Researcher: How does a small helical protein grip a surface that mixes greasy side chains, which favor burial, with polar groups that need partners once water is displaced? Our target is the middle component of a three-component ABC system from Snodgrassella, possibly just one domain of it.

Target sequence: MTYLDKNNLNNSMLSCYLQIYFFDELIEKNSKRNPDLMLFLLVLPFVWHKSSREAIQNRKFTTNFNTVIEENPLIRIKLKQRITNFSGPTIQGLNLALATGLVSVINVDINHQVTLVRTSKKLPLSIKNNMPKDMIKAIKRLANWYANMDTVSIYHLLLGNSICN

Starting minibinder, 83 residues: DPELRDELFELLIDVLKRYASFLPPEQQKPVRKLARQFVRARRSGKKIGRSLIEAVKEVGSESSEALRLLGSFAKSFIEIFSE

The two are predicted to dock like this:
Amino acid sequence: MTYLDKNNLNNSMLSCYLQIYFFDELIEKNSKRNPDLMLFLLVLPFVWHKSSREAIQNRKFTTNFNTVIEENPLIRIKLKQRITNFSGPTIQGLNLALATGLVSVINVDINHQVTLVRTSKKLPLSIKNNMPKDMIKAIKRLANWYANMDTVSIYHLLLGNSICN
Amino acid sequence: DPELRDELFELLIDVLKRYASFLPPEQQKPVRKLARQFVRARRSGKKIGRSLIEAVKEVGSESSEALRLLGSFAKSFIEIFSE
């Protein structure tokens, strides 16, 4: 069956909480930055990949993302595969966030454009206090960097390869 | 950037296929239809066509929260390519 069935129930809950923490951090850094689904796909490939998480979790908030990527080329290795592989847990986490009322879907215009928005429901303090510290540190860095980059620019930085190789 | 476009289309198609695996079998048909529309758009290399936009709207108007999230996902992708 899918790799997400039996061994990922706790991963879906943790994904939900990490994505909501990321959402809250992103809005705190830039209240005008509303995350699209494609941006959410770029959280777990760093946070749940040990080498990438360790490369970012303690960086100064003033260091730009481009510098971090240049100094840590392992972040880009097999990144497309990680984005694909973690997309299941990402989507399951967002489904749980919808089902529990942490986010909702609204129409942005009458042409059925929809977006995810935070609700007034807060992530419980007991959950926040027990989330893995390394993962929270990494999320804070990602939110800091993503807050002022549009999603296309982030994907270009991470996967763009008119240069590459 | 055509190479980035191609990579993002491949990513989206793979994500849609994984999304289908979380749905009851009877709900998988709209997702497979949407994935086929993205495959066609990838092959054409052209702008997002009307039939793809219609497929996204159809999925996004469903009462199922899972299908509405999928609609939001596919729409985010279209917005990336429209800009």

Modeller: Every structure and binding effect here is computed, and none is measured. The binder meets the target mainly through its helices 1 and 4. Swaps always name binder residues, and each candidate is compared with the baseline, the best design so far.

Researcher: In helix 1, L4 rests against target H156, and L11 against target I83, T84 and Y155. Which way do L4Q and L11H push binding?

Modeller: Downward, in the prediction. No reliable bound arrangement emerges. Both swaps make a leucine polar, which probably weakens the helix's greasy face.

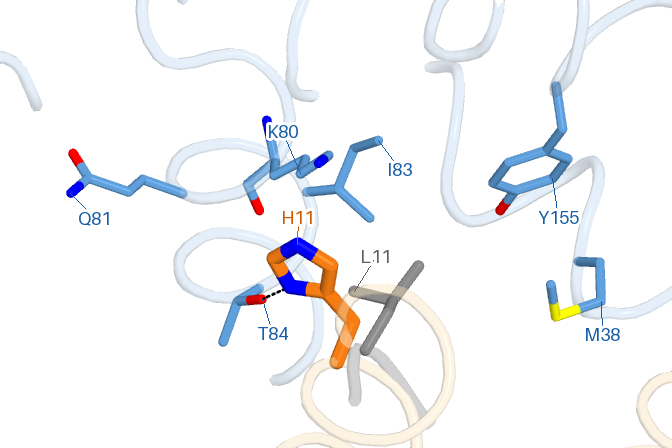
L11H beside target M38, I83, T84 and Y155, with the old side chain gray, the new one orange and target residues blue. In every panel, a dashed line is a polar contact in that particular model; the text follows the consensus of the predictions, so the two can differ.

Researcher: Also in helix 1, E7 grazes target K80 and L159, while E10 forms a salt bridge with that lysine. Do E7A and E10Y damage the interface?

Modeller: Yes, predicted binding suffers, and the binder's placement becomes uncertain. Removing both negative charges near target K80 is a plausible cause.

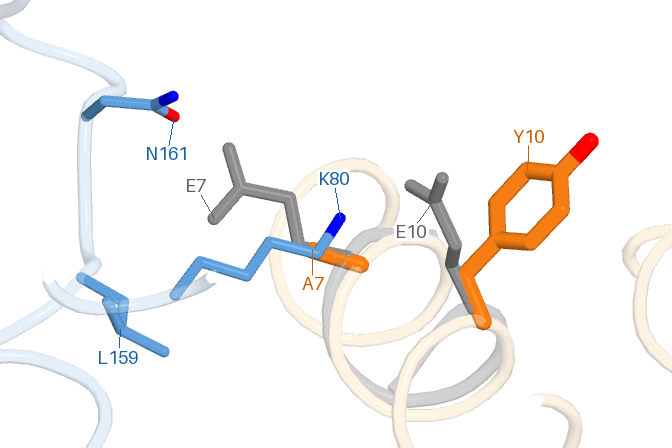
E7A and E10Y laid onto the earlier design's pose, near target K80, L159 and N161.

Researcher: E3 brushes target N161, and F22, at the other end of helix 1, lies against target G88 and Q92. Where does affinity move with E3D and F22W?

Modeller: Predicted affinity stays about level. D3 has no lasting contact, and W22 keeps only target G88. Binder E7 gains a salt bridge to target K80 while helix 4 sheds some contacts, so gains and losses may cancel.

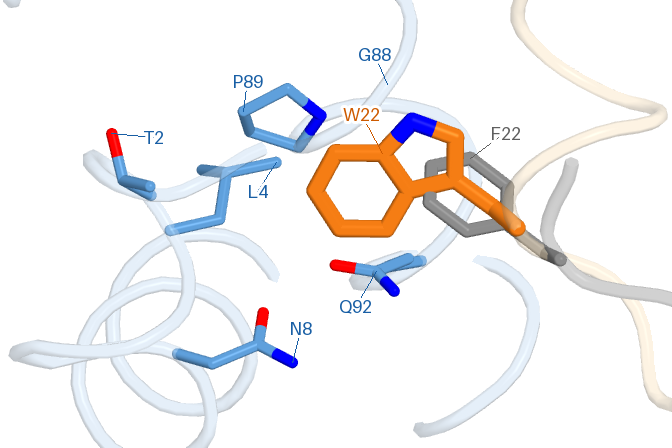
F22W near target G88, P89 and Q92.

Researcher: L11 sits against target I83, T84 and Y155, and K75 in helix 4 against target Q113. Describe how the L11S, K75Y candidate binds.

Modeller: More weakly than the baseline, by prediction, with no dependable docking. Serine is probably too small and polar to replace leucine, though K75Y may contribute.

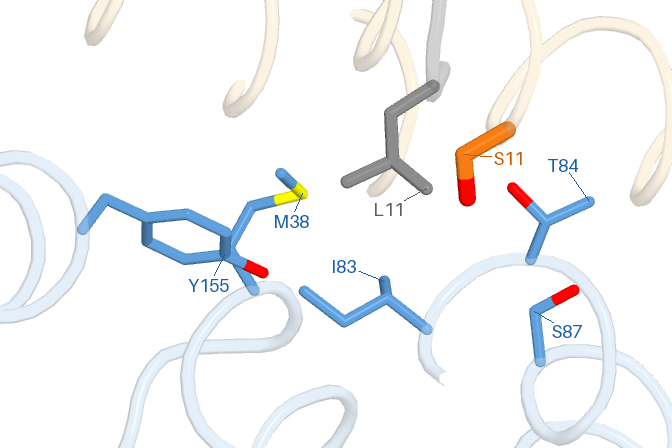
L11S among target I83, T84 and Y155.

Researcher: E10 pairs with target K80, and Y19 in helix 1 leans on target I91. What follows from E10H and Y19K?

Modeller: Decline, as modelled. The complex is left unresolved. Losing a salt bridge could explain it, as could putting a charge beside isoleucine.

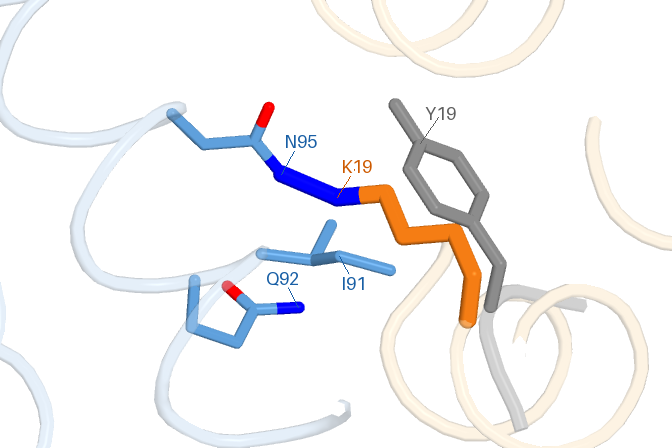
Y19K near target I91, Q92 and N95.

Researcher: D1, in the opening loop, hydrogen-bonds to target H156, and E3 skims target N161. Do D1E and E3P make binding tighter or looser?

Modeller: Looser, the prediction says, and no clear binding mode remains. Proline might disturb the start of helix 1, or the longer glutamate might miss the histidine.

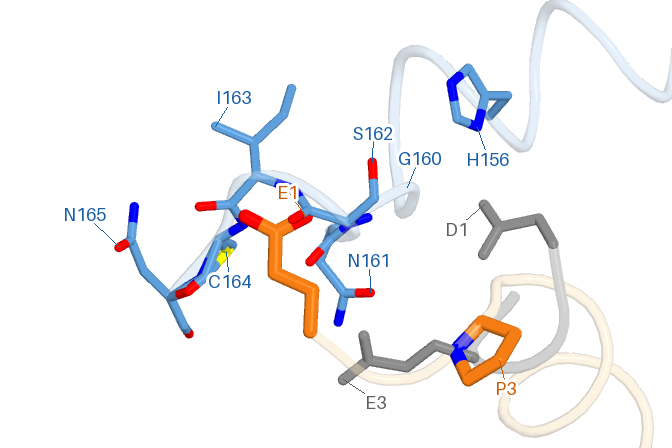
D1E and E3P laid onto the earlier design's pose, near target H156, G160 and N161.

Researcher: L4 contacts target H156. In helix 4, R68 grazes target V105 and V114, and L69 meets target L116. Which way do L4M, R68Q and L69E push binding?

Modeller: Predicted binding goes down, without a trustworthy placement. I suspect L69E, since burying a carboxylate against leucine is costly, but it is not tested alone.

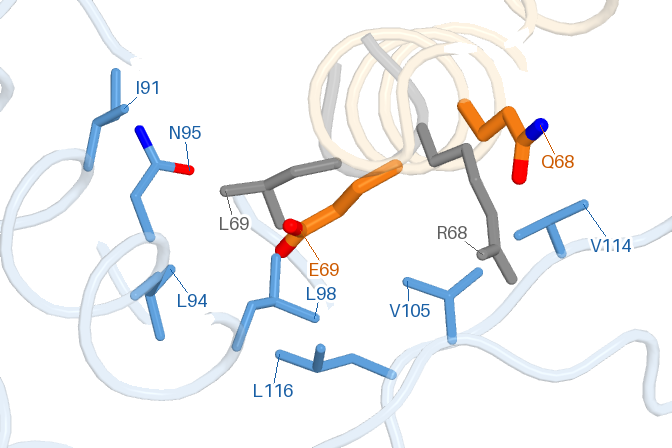
R68Q and L69E near target V105, V114 and L116.

Researcher: V15 in helix 1 touches target S87, and S76 in helix 4 just reaches target D36. Do V15T and S76F harm the interface?

Modeller: Yes, binding is expected to suffer, and the binder finds no definite seat. Phenylalanine may crowd a spot sized for serine, while threonine makes helix 1 less greasy.

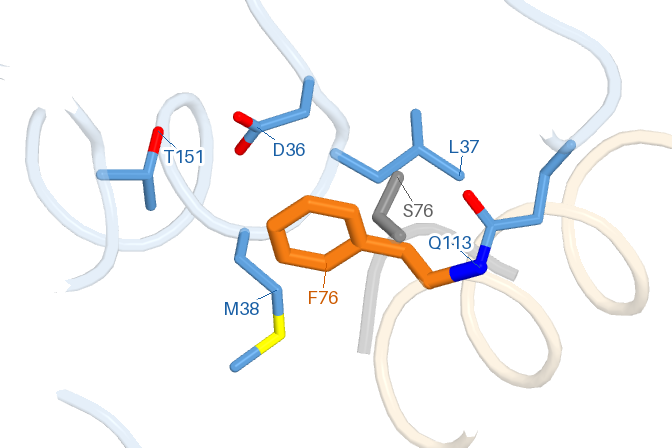
S76F near target D36, L37 and M38.

Researcher: L8 in helix 1 rests on target Y155, and F77 in helix 4 on target M38. Where does affinity go with L8F and F77Y?

Modeller: Downward in the model, with the docking in doubt. Both side chains grow, so there may be too little room.

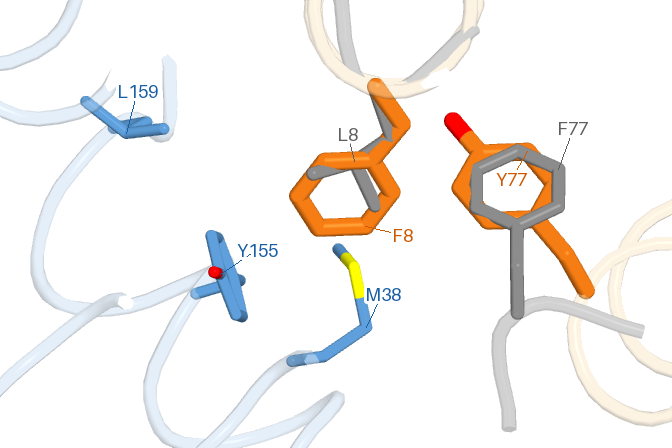
L8F and F77Y beside target M38, Y155 and L159.

Researcher: E7 brushes target K80 and L159. R18 in helix 1 hydrogen-bonds to target N85 and the backbone of T84, and I80 in helix 4 contacts target V152. Describe binding with E7L, R18E and I80A.

Modeller: It is predicted to roughly match the baseline. L7 settles against target K80 and L159, E18 shifts to target G88 and I91, and A80 only grazes target V152. Arginine's hydrogen bonds seem dispensable, or the new packing compensates.

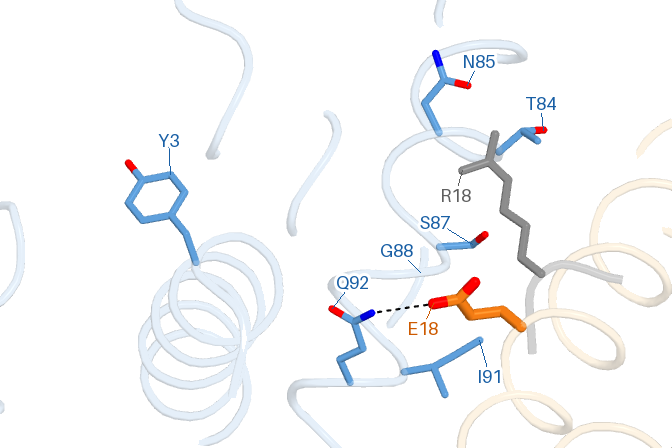
R18E near target T84, N85, G88 and I91.

Researcher: F22 lies against target G88 and Q92, and I80 against target V152. A verdict on F22Y with I80L?

Modeller: Improvement, as predicted, so this becomes the baseline. Y22 keeps target Q92 and L80 keeps target V152. These contacts don't explain the gain, though leucine generally suits a helix better than isoleucine.

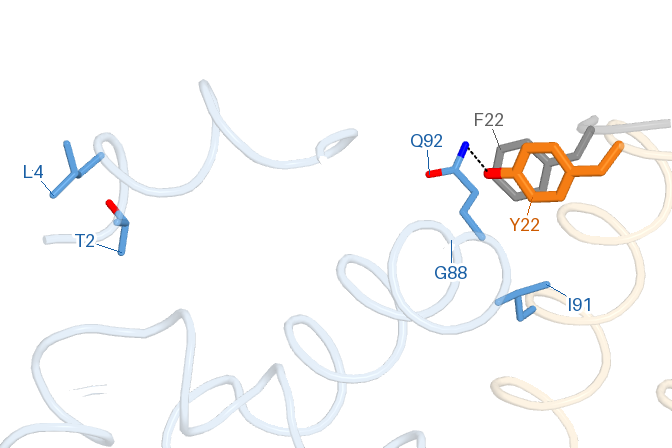
F22Y near target G88, I91 and Q92.

Researcher: I53 in helix 3 and A66 in helix 4 have no lasting target contact, while F73 in helix 4 touches target L37. Is binding tighter or looser with I53R, A66L and F73Q?

Modeller: Tighter, by prediction, and all three carry forward. L66 reaches target I91, N95 and L98. Q73 touches target L37 and M38 and hydrogen-bonds to the L37 backbone, while R53 stays clear of the target. Binder R68 gains a hydrogen bond to target N107, and binder S72 and S76 to target Q113, although binder Y19 loses one to target N95 and L80 leaves target V152. Added packing and polar pairing probably anchor helix 4 together.

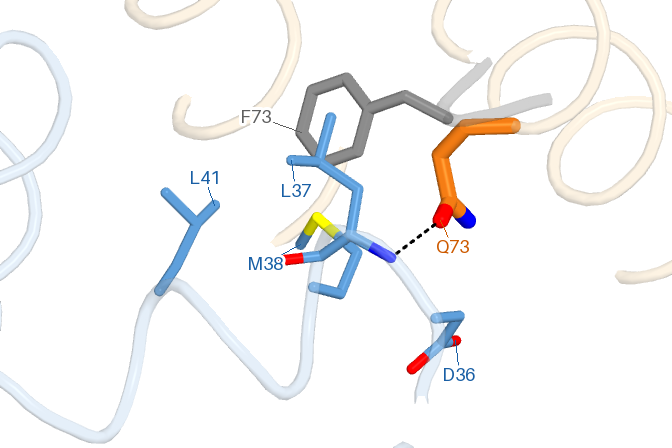
F73Q beside target D36, L37, M38 and L41.

Researcher: L11 now contacts target M38, I83 and Y155. Q73 bonds to the backbone of target L37, and F77 touches target M38. Which way do L11H, Q73M and F77W push binding?

Modeller: Steeply downward in the prediction, leaving no credible complex. Histidine adds polarity to a greasy patch, methionine cannot replace glutamine's hydrogen bond, and tryptophan adds bulk. Any could be responsible.

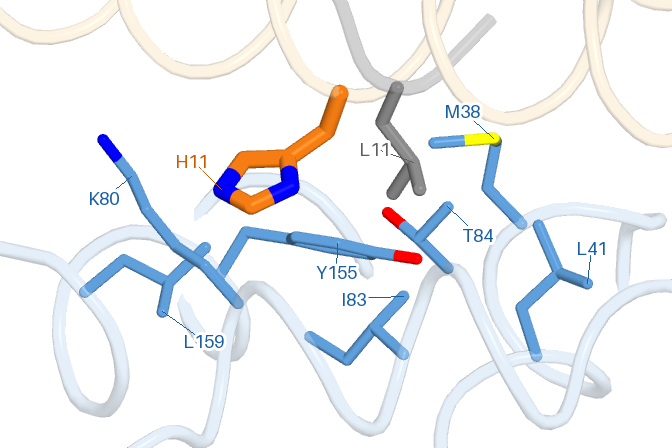
L11H among target M38, I83 and Y155.

Researcher: L8 meets target Y155, R18 bonds to the backbone of target T84, and Y22 now skims target Q92. Do L8Y, R18M and Y22R damage the interface?

Modeller: Yes, predicted binding suffers badly, and no firm placement survives. Since R18 has been replaced before without overall loss, suspicion leans toward crowding at position 8 or the new charge at 22.

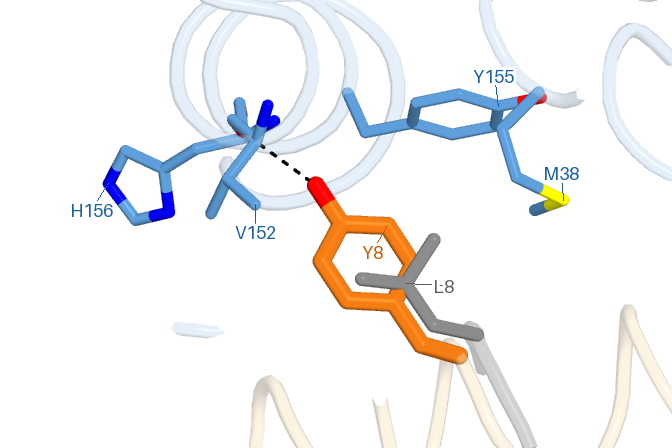
L8Y near target M38, V152, Y155 and H156.

Researcher: V15 now touches target L41 and I91, and V39 in helix 2 has no persistent contact. S72 hydrogen-bonds to target Q113 and the backbone of V114. Where does affinity move with V15I, V39E and S72D?

Modeller: Predicted affinity falls. I15 keeps only target L41, E39 stays away, and D72 touches both partners without either hydrogen bond. Binder L80 regains target V152, but binder K75 and S76 lose their links to target Q113. Aspartate cannot donate hydrogen bonds as serine does, which may unravel this network.

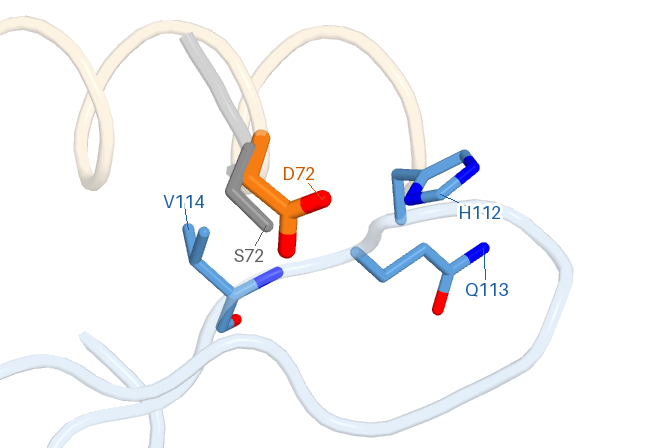
S72D beside target H112, Q113 and V114.

Researcher: L11 sits against target M38, I83 and Y155, G60 in helix 3 has no regular contact, and R68 bonds to target N107. Describe binding with L11M, G60R and R68Q.

Modeller: Far weaker than the baseline, as computed, with no settled arrangement. Methionine is greasy too, so leucine's shape may matter, but losing arginine's bond or replacing glycine could equally be the cause.

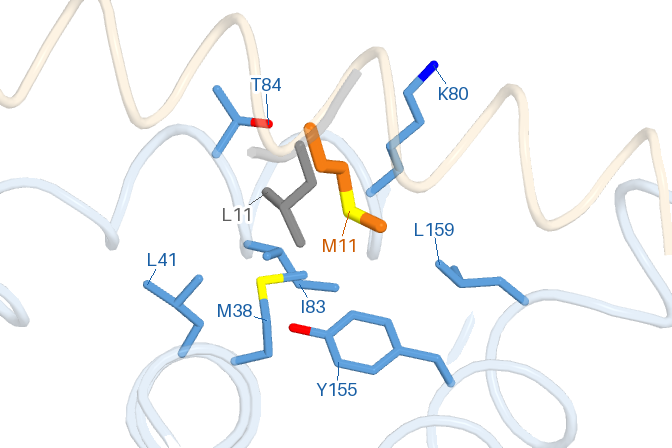
L11M among target M38, I83 and Y155.

Researcher: Y19 leans on target I91, and F81 in helix 4 makes no sustained contact. A verdict on Y19I with F81V?

Modeller: Improvement, predicted to be large, making this the baseline. I19 contacts target S87 and I91, and V81 reaches target V152. Binder L11, Y22 and Q73 pick up target K80, P89 and D36 respectively, while a few helix 1 contacts lapse. Smaller greasy side chains may let both helices seat more closely, though neither swap is isolated.

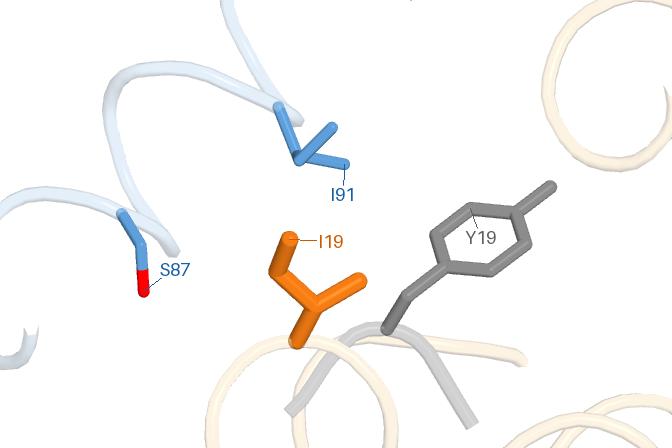
Y19I beside target S87 and I91.

Researcher: In helix 4, L69 rests against target T115 and L116, and L70 brushes target L37. Tighter or looser with L69Y and L70I?

Modeller: Neither; predicted binding is about equal, so the baseline stays. Y69 keeps both partners, adds target L37 and V114, and hydrogen-bonds to the L37 backbone. I70 meets target I91. There seems to be room for a ring at 69, but extra contacts need not bring a gain.

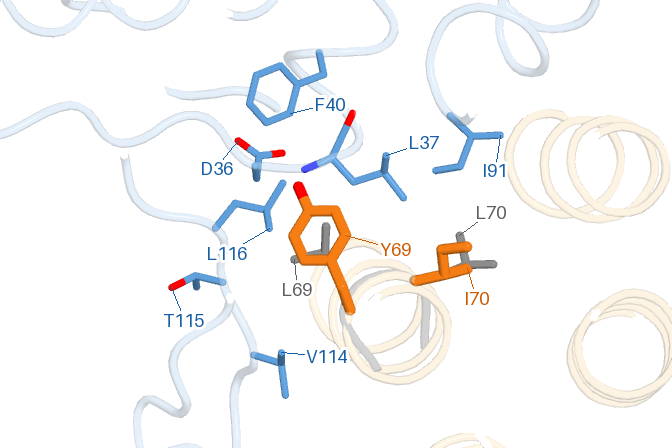
L69Y and L70I near target L37, I91, V114, T115 and L116.

Researcher: Which design comes out best overall?

Modeller: The one carrying Y19I, F22Y, I53R, A66L, F73Q, I80L and F81V. It is predicted to bind far better than the start, with a confidently modelled interface.

Final sequence: DPELRDELFELLIDVLKRIASYLPPEQQKPVRKLARQFVRARRSGKKIGRSLREAVKEVGSESSELLRLLGSQAKSFIELVSE

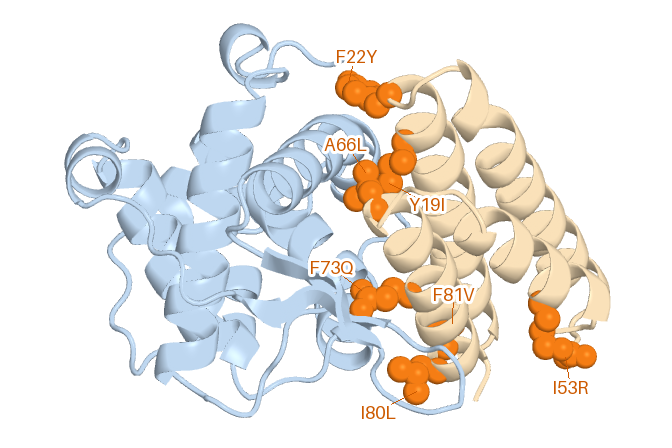
The whole final complex, target pale blue and binder pale orange, with side chains that differ from the start as orange spheres.

Researcher: What does this target want from a binder?

Modeller: The predictions favor a greasy face of moderately sized side chains with polar partners alongside. On helix 1, that means leucines at 4, 8 and 11 against the target's I83, Y155 and H156 region, V15 and I19 near target S87 and I91, a ring at 22, and glutamate, especially E10, facing target K80.

On helix 4, they favor L66 near target L98, leucine or tyrosine at 69, and F77, L80 and V81 around target V152. Between these, R68 hydrogen-bonds to target N107, and S72 and Q73 to the backbone of target L37 or V114.

They disfavor replacing L11, enlarging 8, 76 or 77, removing E10's charge, and adding charge at 19, 69 or 72. Because swaps always come in groups, each preference is an inference.